# Side-chain changes in a minibinder against a Campylobacter concisus tail fiber assembly protein

The target is a tail fiber assembly protein from Campylobacter concisus.

Target sequence: MKIYIYNTKNNEYLYETEAQIDPIASSKGETIYLMPPNATQIAPTEPKAGYANVFNNGKWEQIKDERGETYYDNDNNTIIITELDQEKGLNKEPKVDEKAMQLAELENEINECENYIRHALIIGNTAVLESLRAELKELITQREELRK

Starting binder: SDEQDREIAARRILVYARILEEVGASPEHILQQLMYLVMDFERIGTRVAYKRAAYFAKSVMEIDEDDPEARGIAQARLRRIEEKLQ

Structure prediction before any mutation:
Amino acid sequence: MKIYIYNTKNNEYLYETEAQIDPIASSKGETIYLMPPNATQIAPTEPKAGYANVFNNGKWEQIKDERGETYYDNDNNTIIITELDQEKGLNKEPKVDEKAMQLAELENEINECENYIRHALIIGNTAVLESLRAELKELITQREELRK
Amino acid sequence: SDEQDREIAARRILVYARILEEVGASPEHILQQLMYLVMDFERIGTRVAYKRAAYFAKSVMEIDEDDPEARGIAQARLRRIEEKLQ
């Protein structure tokens, strides 16, 4: 009689084997098998790449197997998944602070504008200075709005 | 003339400081930007440009009496400029 063994901690399918006969309980022509507590007669679902077979509530379920994959906590520390379902509550990608990125880009644009103003002052180009002054005001306004 | 060069530098300092004040820049940011202008004059590398840079650094030191770190930076810059003028 074929039986299917699963892990006692996480119920993951391990291997198929033959059930041993109980020689005492199998008297008088009736065959009685020894059933381990972590065994079932129900065959697991056919293996599927990227999934693990887990025995829950009397049946086999295929769950996504992320073991070996890299995940991130909320502080962007890397976590290599070693257990089934460990990735639940973790981020698949590093958290991106989009507001901080937008502020950094604005700071770069402000700095570049300031560089152009200083250059215009060095060479005495008053014609371009008014447009650069206006651009600087606009960039600073955008930065302050984003900081709200 | 040295007098004209001083007046030009003073006017450019005031224009830039005013632009930065108008957009609400902090006194620390204004000082930093004025120091960048000193450095930009130094990069030109002519004797006239060094004289303008020296005058500008002196003006920066006088503007920020209350920030000893910023004043120390301006003093160090002025010393290097004066060495090049000798």
């Amino acid at each position: 009689m074929k039986i299917y063994i699963y892990n006692t901690k996480n119920n993951e399918y391990l291997y198929e084997t033959e059930a041993q006969i109980d020689p005492i309980a199998s008297s008088k022509g009736e065959t009685i098998y020894l059933m381990p507590p972590n065994a079932t007669q129900i065959a697991p679902t056919e293996p599927k790449a990227g999934y693990a077979n887990v025995f829950n509530n009397g049946k086999w379920e295929q769950i996504k197997d992320e073991r070996g994959e890299t995940y991130y906590d909320n502080d962007n520390n890397t976590i290599i998944i070693t257990e089934l379902d460990q990735e639940k509550g973790l981020n698949k990608e590093p958290k991106v602070d989009e507001k901080a990125m937008q502020l950094a880009e604005l700071e770069n644009e402000i700095n570049e504008c300031e560089n152009y103003i200083r250059h215009a002052l060095i060479i005495g180009n008053t014609a371009v200075l008014e447009s650069l002054r206006a651009e600087l005001k606009e960039l600073i306004t955008q930065r302050e709005e984003l900081r709200k | 003339s040295d007098e004209q060069d001083r007046e030009i530098a003073a006017r450019r300092i005031l224009v830039y400081a005013r632009i930065l004040e108008e957009v609400g820049a902090s006194p620390e940011h204004i000082l930093q930007q004025l120091m960048y202008l000193v450095m930009d004059f130094e990069r030109i590398g002519t004797r006239v440009a060094y004289k303008r840079a020296a005058y500008f650094a002196k003006s920066v030191m006088e503007i920020d009496e209350d920030d000893p770190e910023a004043r120390g930076i301006a003093q160090a810059r002025l010393r290097r400029i004066e060495e090049k003028l000798q």

All structures and binding effects described here are computed predictions, and none has been tested by experiment.

## 1. I19->Y and V23->L

With I19->Y and V23->L in helix 1, the binder is predicted to bind far more weakly than the start. Originally I19 rests against the target's I117, L129 and R133, and V23 against its L136, K137 and I140. The variant has no reliable placement on the target. Both new side chains are larger, so crowding is plausible, though neither can be singled out.

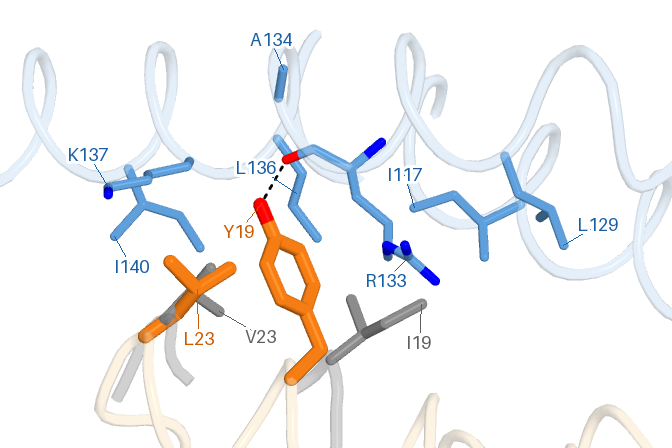
I19->Y and V23->L near target I117, L129, R133, L136, K137 and I140, with old side chains gray, new ones orange and target residues blue. These views use one predicted model apiece and draw its polar contacts as dashes; some don't hold up in repeat predictions, and the text doesn't count them.

## 2. I19->Q and Q33->D

Pairing I19->Q with Q33->D has a strongly negative predicted effect. In the start, Q33 on helix 2 hydrogen-bonds to the target's E114 and R118. Aspartate is shorter and could repel E114, while glutamine at 19 brings a polar group into a largely greasy patch. Either might explain why the docking becomes uncertain.

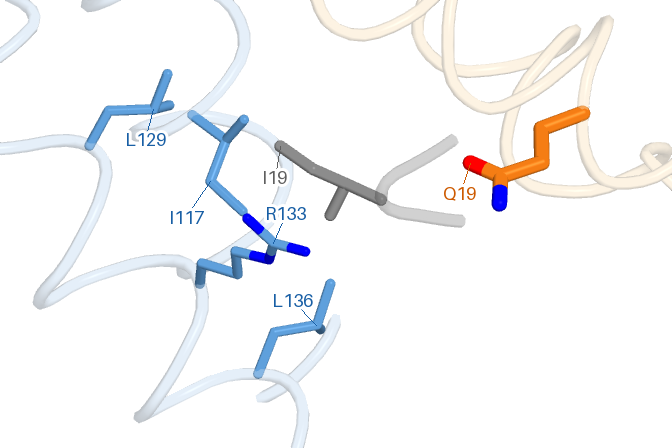
I19->Q overlaid on the earlier pose, beside target I117, L129, R133 and L136.

## 3. R18->E

R18->E leaves predicted binding about the same. Neither side chain at this helix 1 position keeps a consistent contact with the target, which probably explains why reversing the charge is tolerated. The start remains the running best.

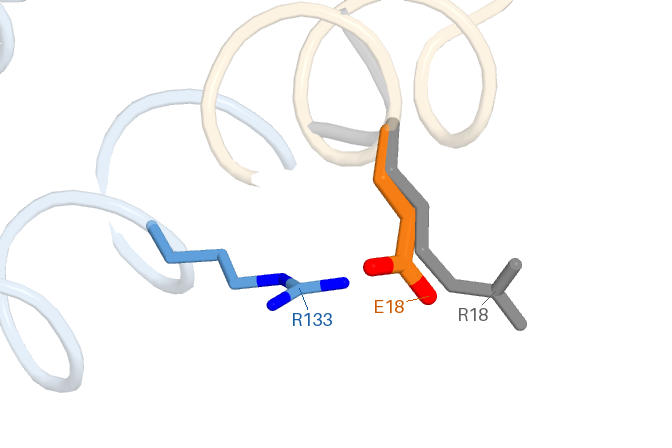
R18->E with target R133.

## 4. Q33->S

The Q33->S variant is predicted to bind much more weakly, and its position on the target is unresolved. Glutamine's amide can donate a hydrogen bond to target E114 while accepting one from R118. Serine is probably too short to span the pair.

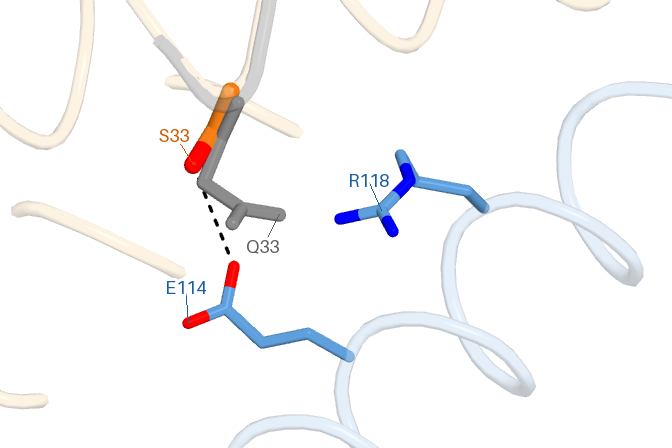
Q33->S with target E114 and R118.

## 5. F41->T

For F41->T in helix 2, the predicted effect is positive. Both the ring and the smaller threonine only graze the target's I122. Elsewhere the binder's R12 gains packing against I122 and its D40 loses it, but these shifts do not clearly explain the improvement. T41 is carried forward in the new running best.

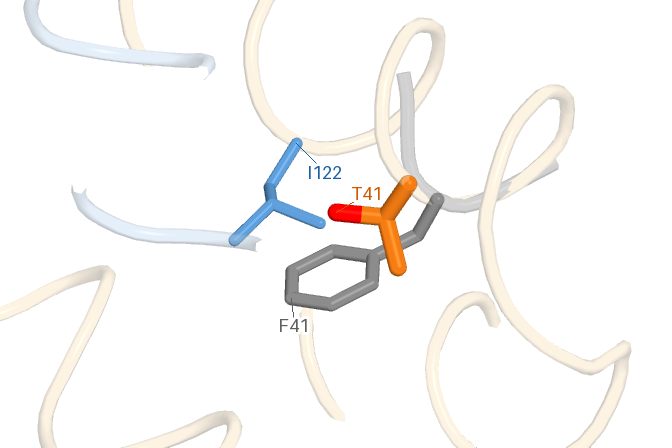
F41->T with target I122.

## 6. I19->E

I19->E is predicted to bind far more weakly than the running best. Isoleucine packs against the target's R133 there, whereas the glutamate variant finds no dependable fit. An acid might seem a natural partner for arginine, but target I117 and L129 are also close, and burying a charge beside them is likely costly.

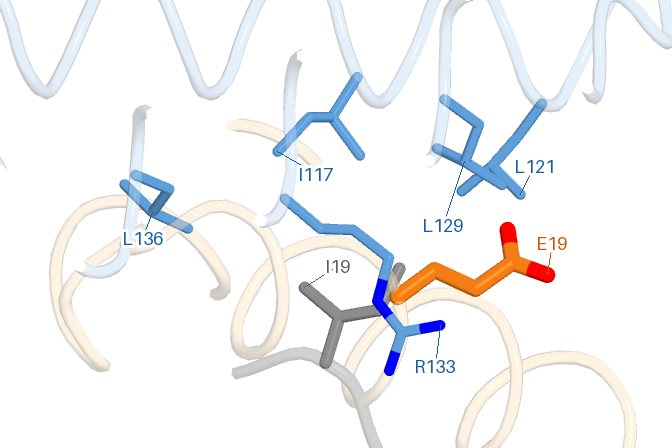
I19->E overlaid on the earlier pose, among target I117, L121, L129, R133 and L136.

## 7. D40->L

The change D40->L in helix 2 has a large negative predicted effect. It removes a salt bridge to the target's R118, and no convincing complex emerges. Target I122 is near, but any hydrophobic contact leucine could offer apparently cannot replace the charge pair.

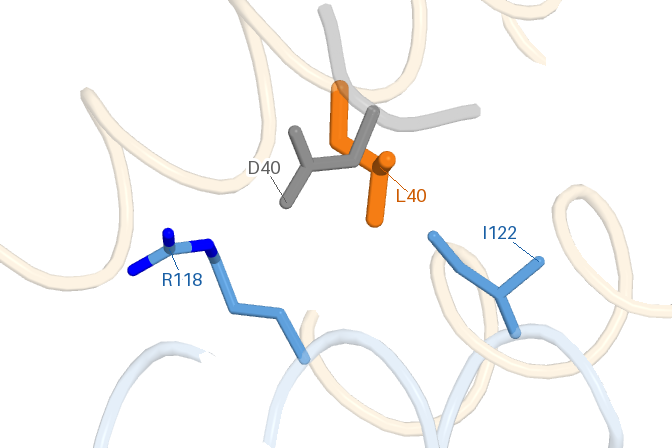
D40->L overlaid on the earlier pose, beside target R118 and I122.

## 8. Q33->E and R52->M

Together, Q33->E and R52->M give much weaker predicted binding and an uncertain placement. The binder's R52, on helix 3, has no lasting target contact in the running best, so suspicion falls on position 33, though the changes are not separated. Glutamate keeps glutamine's length but loses its hydrogen-bond donor and would face the like charge of target E114.

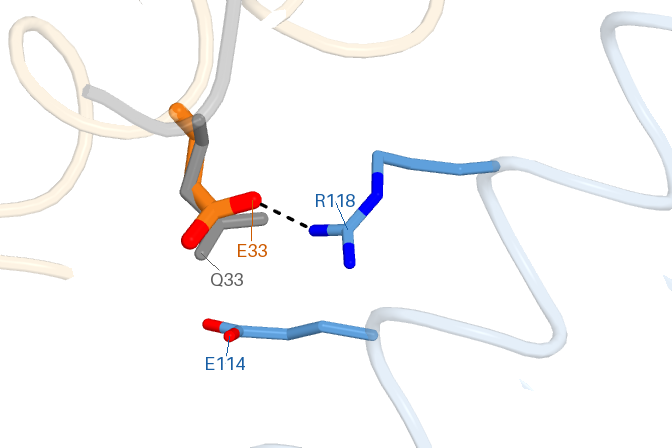
Q33->E with target E114 and R118.

## 9. Y16->H and Q33->A

The predicted effect of Y16->H with Q33->A is strongly negative. Y16 on helix 1 normally lies across the target's I117, R118 and L121. Histidine offers a smaller, more polar ring, and alanine cannot make Q33's hydrogen bonds. The variant does not dock reliably, and either loss could be responsible.

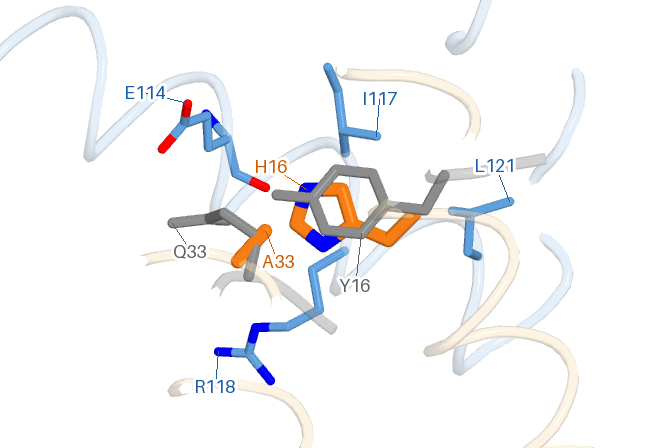
Y16->H and Q33->A with target E114, I117, R118 and L121.

## 10. Y36->M

Y36->M in helix 2 makes essentially no difference to predicted binding. Methionine leans on the target's R118 as tyrosine does, suggesting that this contact needs neither the ring nor its hydroxyl. The running best keeps Y36.

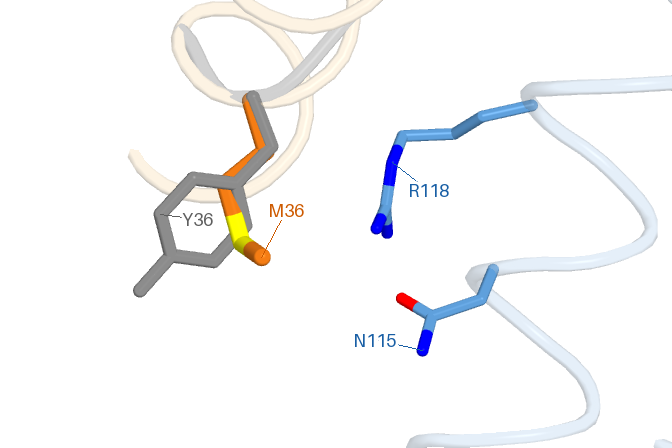
Y36->M with target N115 and R118.

## 11. R12->Q and R18->E

A variant with R12->Q and R18->E, both in helix 1, is predicted to bind more tightly. R12 packs against target L121 and I122 and hydrogen-bonds to their backbone; Q12 keeps only the bond to L121. E18 brushes the target's R133, the binder's E22 gains a salt bridge to target K137, and its I44 loses contact with I122.

Removing two arginines may suit a target surface rich in positive charge. R18->E alone was neutral in the starting design, which hints at a role for Q12 or for the combination. Both changes join the running best.

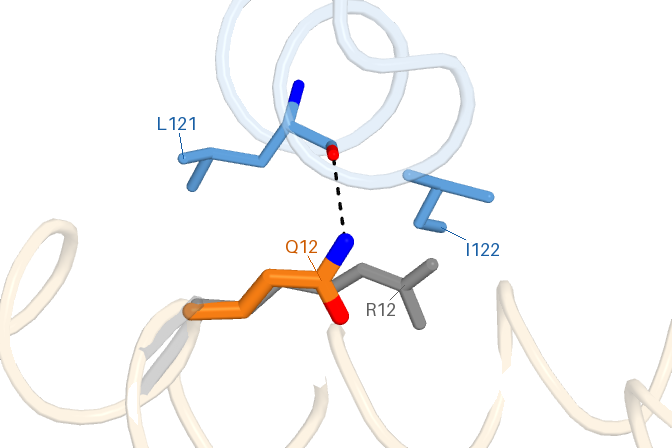
R12->Q with target L121 and I122.

## 12. E22->Q

With E22->Q, predicted binding falls sharply. E22 on helix 1 forms salt bridges with the target's R133 and K137, while the variant has no well-defined binding position. Since glutamine is nearly the same size, the missing charge is the likely cause.

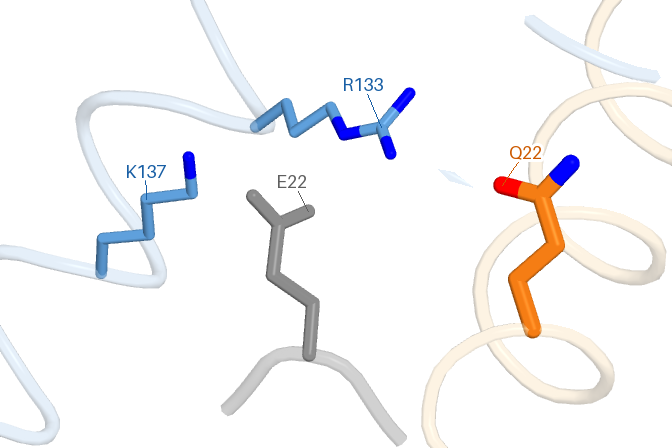
E22->Q overlaid on the earlier pose, beside target R133 and K137.

## 13. E22->D and L37->Q

Combining E22->D with L37->Q has a large negative predicted effect. Aspartate keeps the charge but, one carbon shorter, scarcely reaches target R133 and K137. On helix 2, L37 contacts target R118 and I122, while Q37 retains only R118. The binder's I19 also loses target L129. Both changes give up contacts, so their shares are unknown.

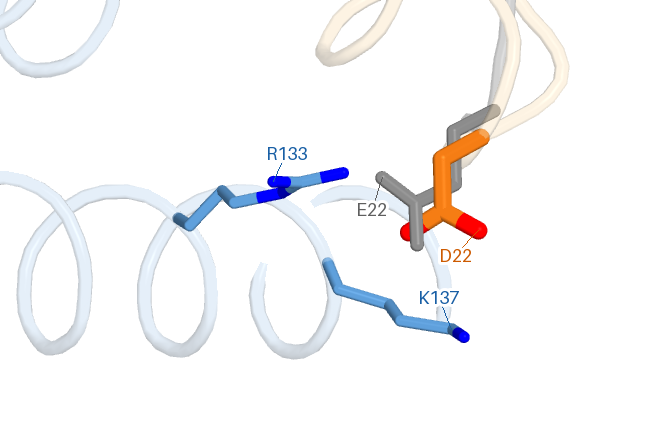
E22->D with target R133 and K137.

## 14. L37->Q and D40->L

The variant carrying L37->Q and D40->L is predicted to bind far more weakly, with no trustworthy docking. It replaces a hydrophobic partner of target I122 and removes the salt bridge to R118. D40->L was already damaging alone, so this says little more about Q37.

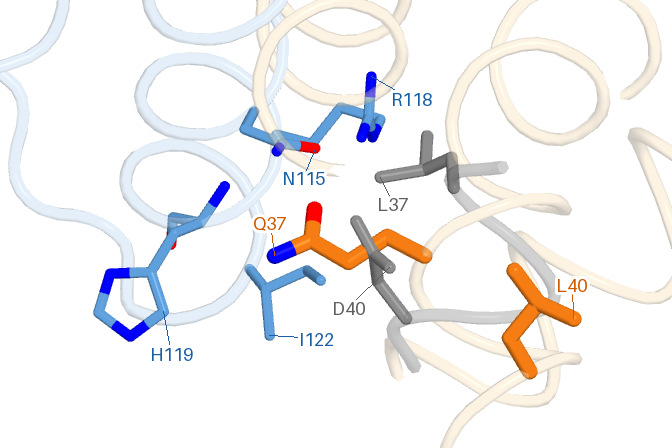
L37->Q and D40->L overlaid on the earlier pose, near target N115, R118, H119 and I122.

## 15. E18->P and I19->L

For E18->P with I19->L, the predicted effect is strongly negative. P18 loses the glancing contact with target R133, L19 keeps I117 and R133 but not L129, and the binder shifts on the target. Proline lacks the backbone NH that a helix uses for hydrogen bonding and may distort helix 1, although leucine's different branching could also contribute.

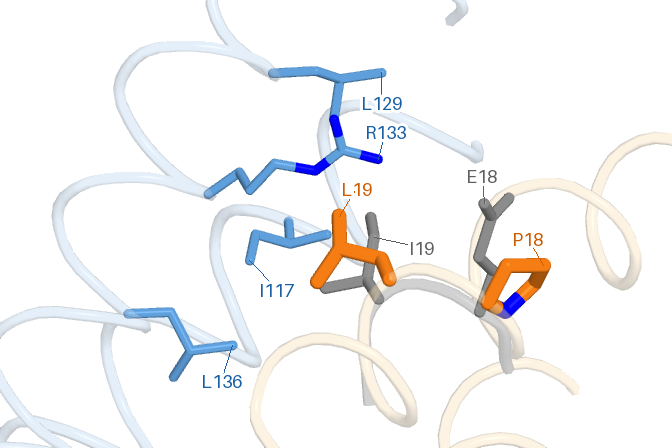
E18->P and I19->L with target I117, L129, R133 and L136.

## 16. L37->Y

L37->Y is predicted to bind much more weakly. Tyrosine still packs against target R118 and adds a hydrogen bond to it, but gives up I122, while the binder's I19 loses target L129. The hydroxyl may hold the ring in a position that packs poorly; an extra hydrogen bond need not be a net gain.

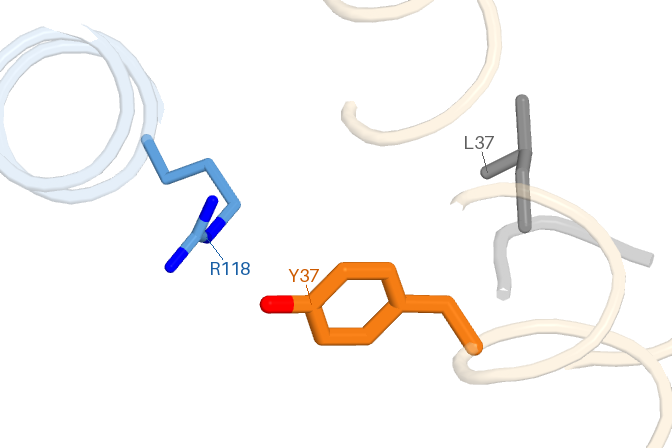
L37->Y with target R118, the earlier binder overlaid on the new pose.

## 17. L37->F and D64->F

With L37->F and D64->F, the predicted effect is positive, and both enter the running best. F37 keeps leucine's contacts with target R118 and I122 and adds L121. Position 64, on helix 3, has no persistent target contact before or after. The binder's R52 gains a hydrogen bond to the backbone of target I122, while Q12 loses its bond to target L121 and I19 loses target I117 and L129.

The broader packing of F37 is the likelier cause, though it is not isolated. The contrast with tyrosine suggests that a ring fits here if it is wholly nonpolar.

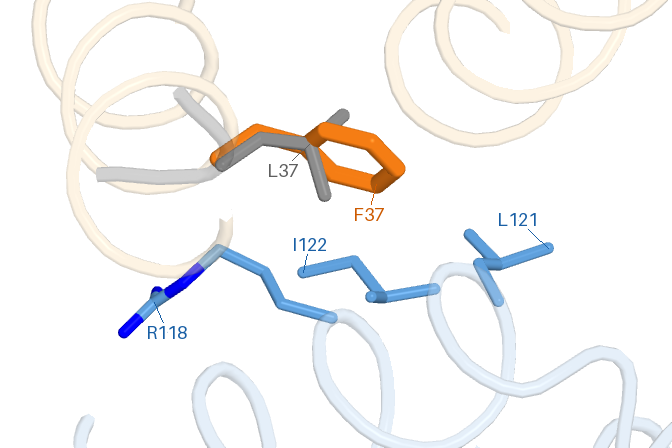
L37->F with target R118, L121 and I122.

## The best design and what the target favors

Variant 17 is the best overall and is predicted to bind far more tightly than the start. It carries R12->Q, R18->E, L37->F, F41->T and D64->F.

Final sequence: SDEQDREIAARQILVYAEILEEVGASPEHILQQLMYFVMDTERIGTRVAYKRAAYFAKSVMEIFEDDPEARGIAQARLRRIEEKLQ

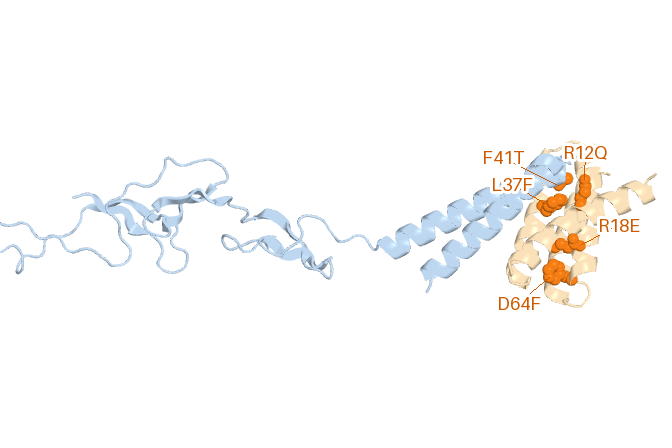
The final complex, with the target pale blue, the binder pale orange and side chains that differ from the start as orange spheres.

The predictions favor a binder that covers the target's hydrophobic helical surface and pairs with the charges around it. On binder helix 1, V15 and Y16 cover target L121, with Y16 also reaching I117 and R118, and V23 meets target L136, K137 and I140. Isoleucine is favored at 19, although only glutamate was tried there alone. Position 22 appears to need glutamate's charge, and probably its reach, for target R133.

On helix 2, H29 and Q33 hydrogen-bond to target E114, and positions 33, 36, 37 and 40 surround target R118. The models favor glutamine at 33, tyrosine or methionine at 36, a nonpolar residue such as phenylalanine at 37, and aspartate at 40. Threonine at 41 and the Q12/E18 pair also help, for less certain reasons.

The predictions argue against neutralizing E22 or D40, shortening Q33, burying a charge at 19 or putting a polar group at 37, and probably against proline within helix 1.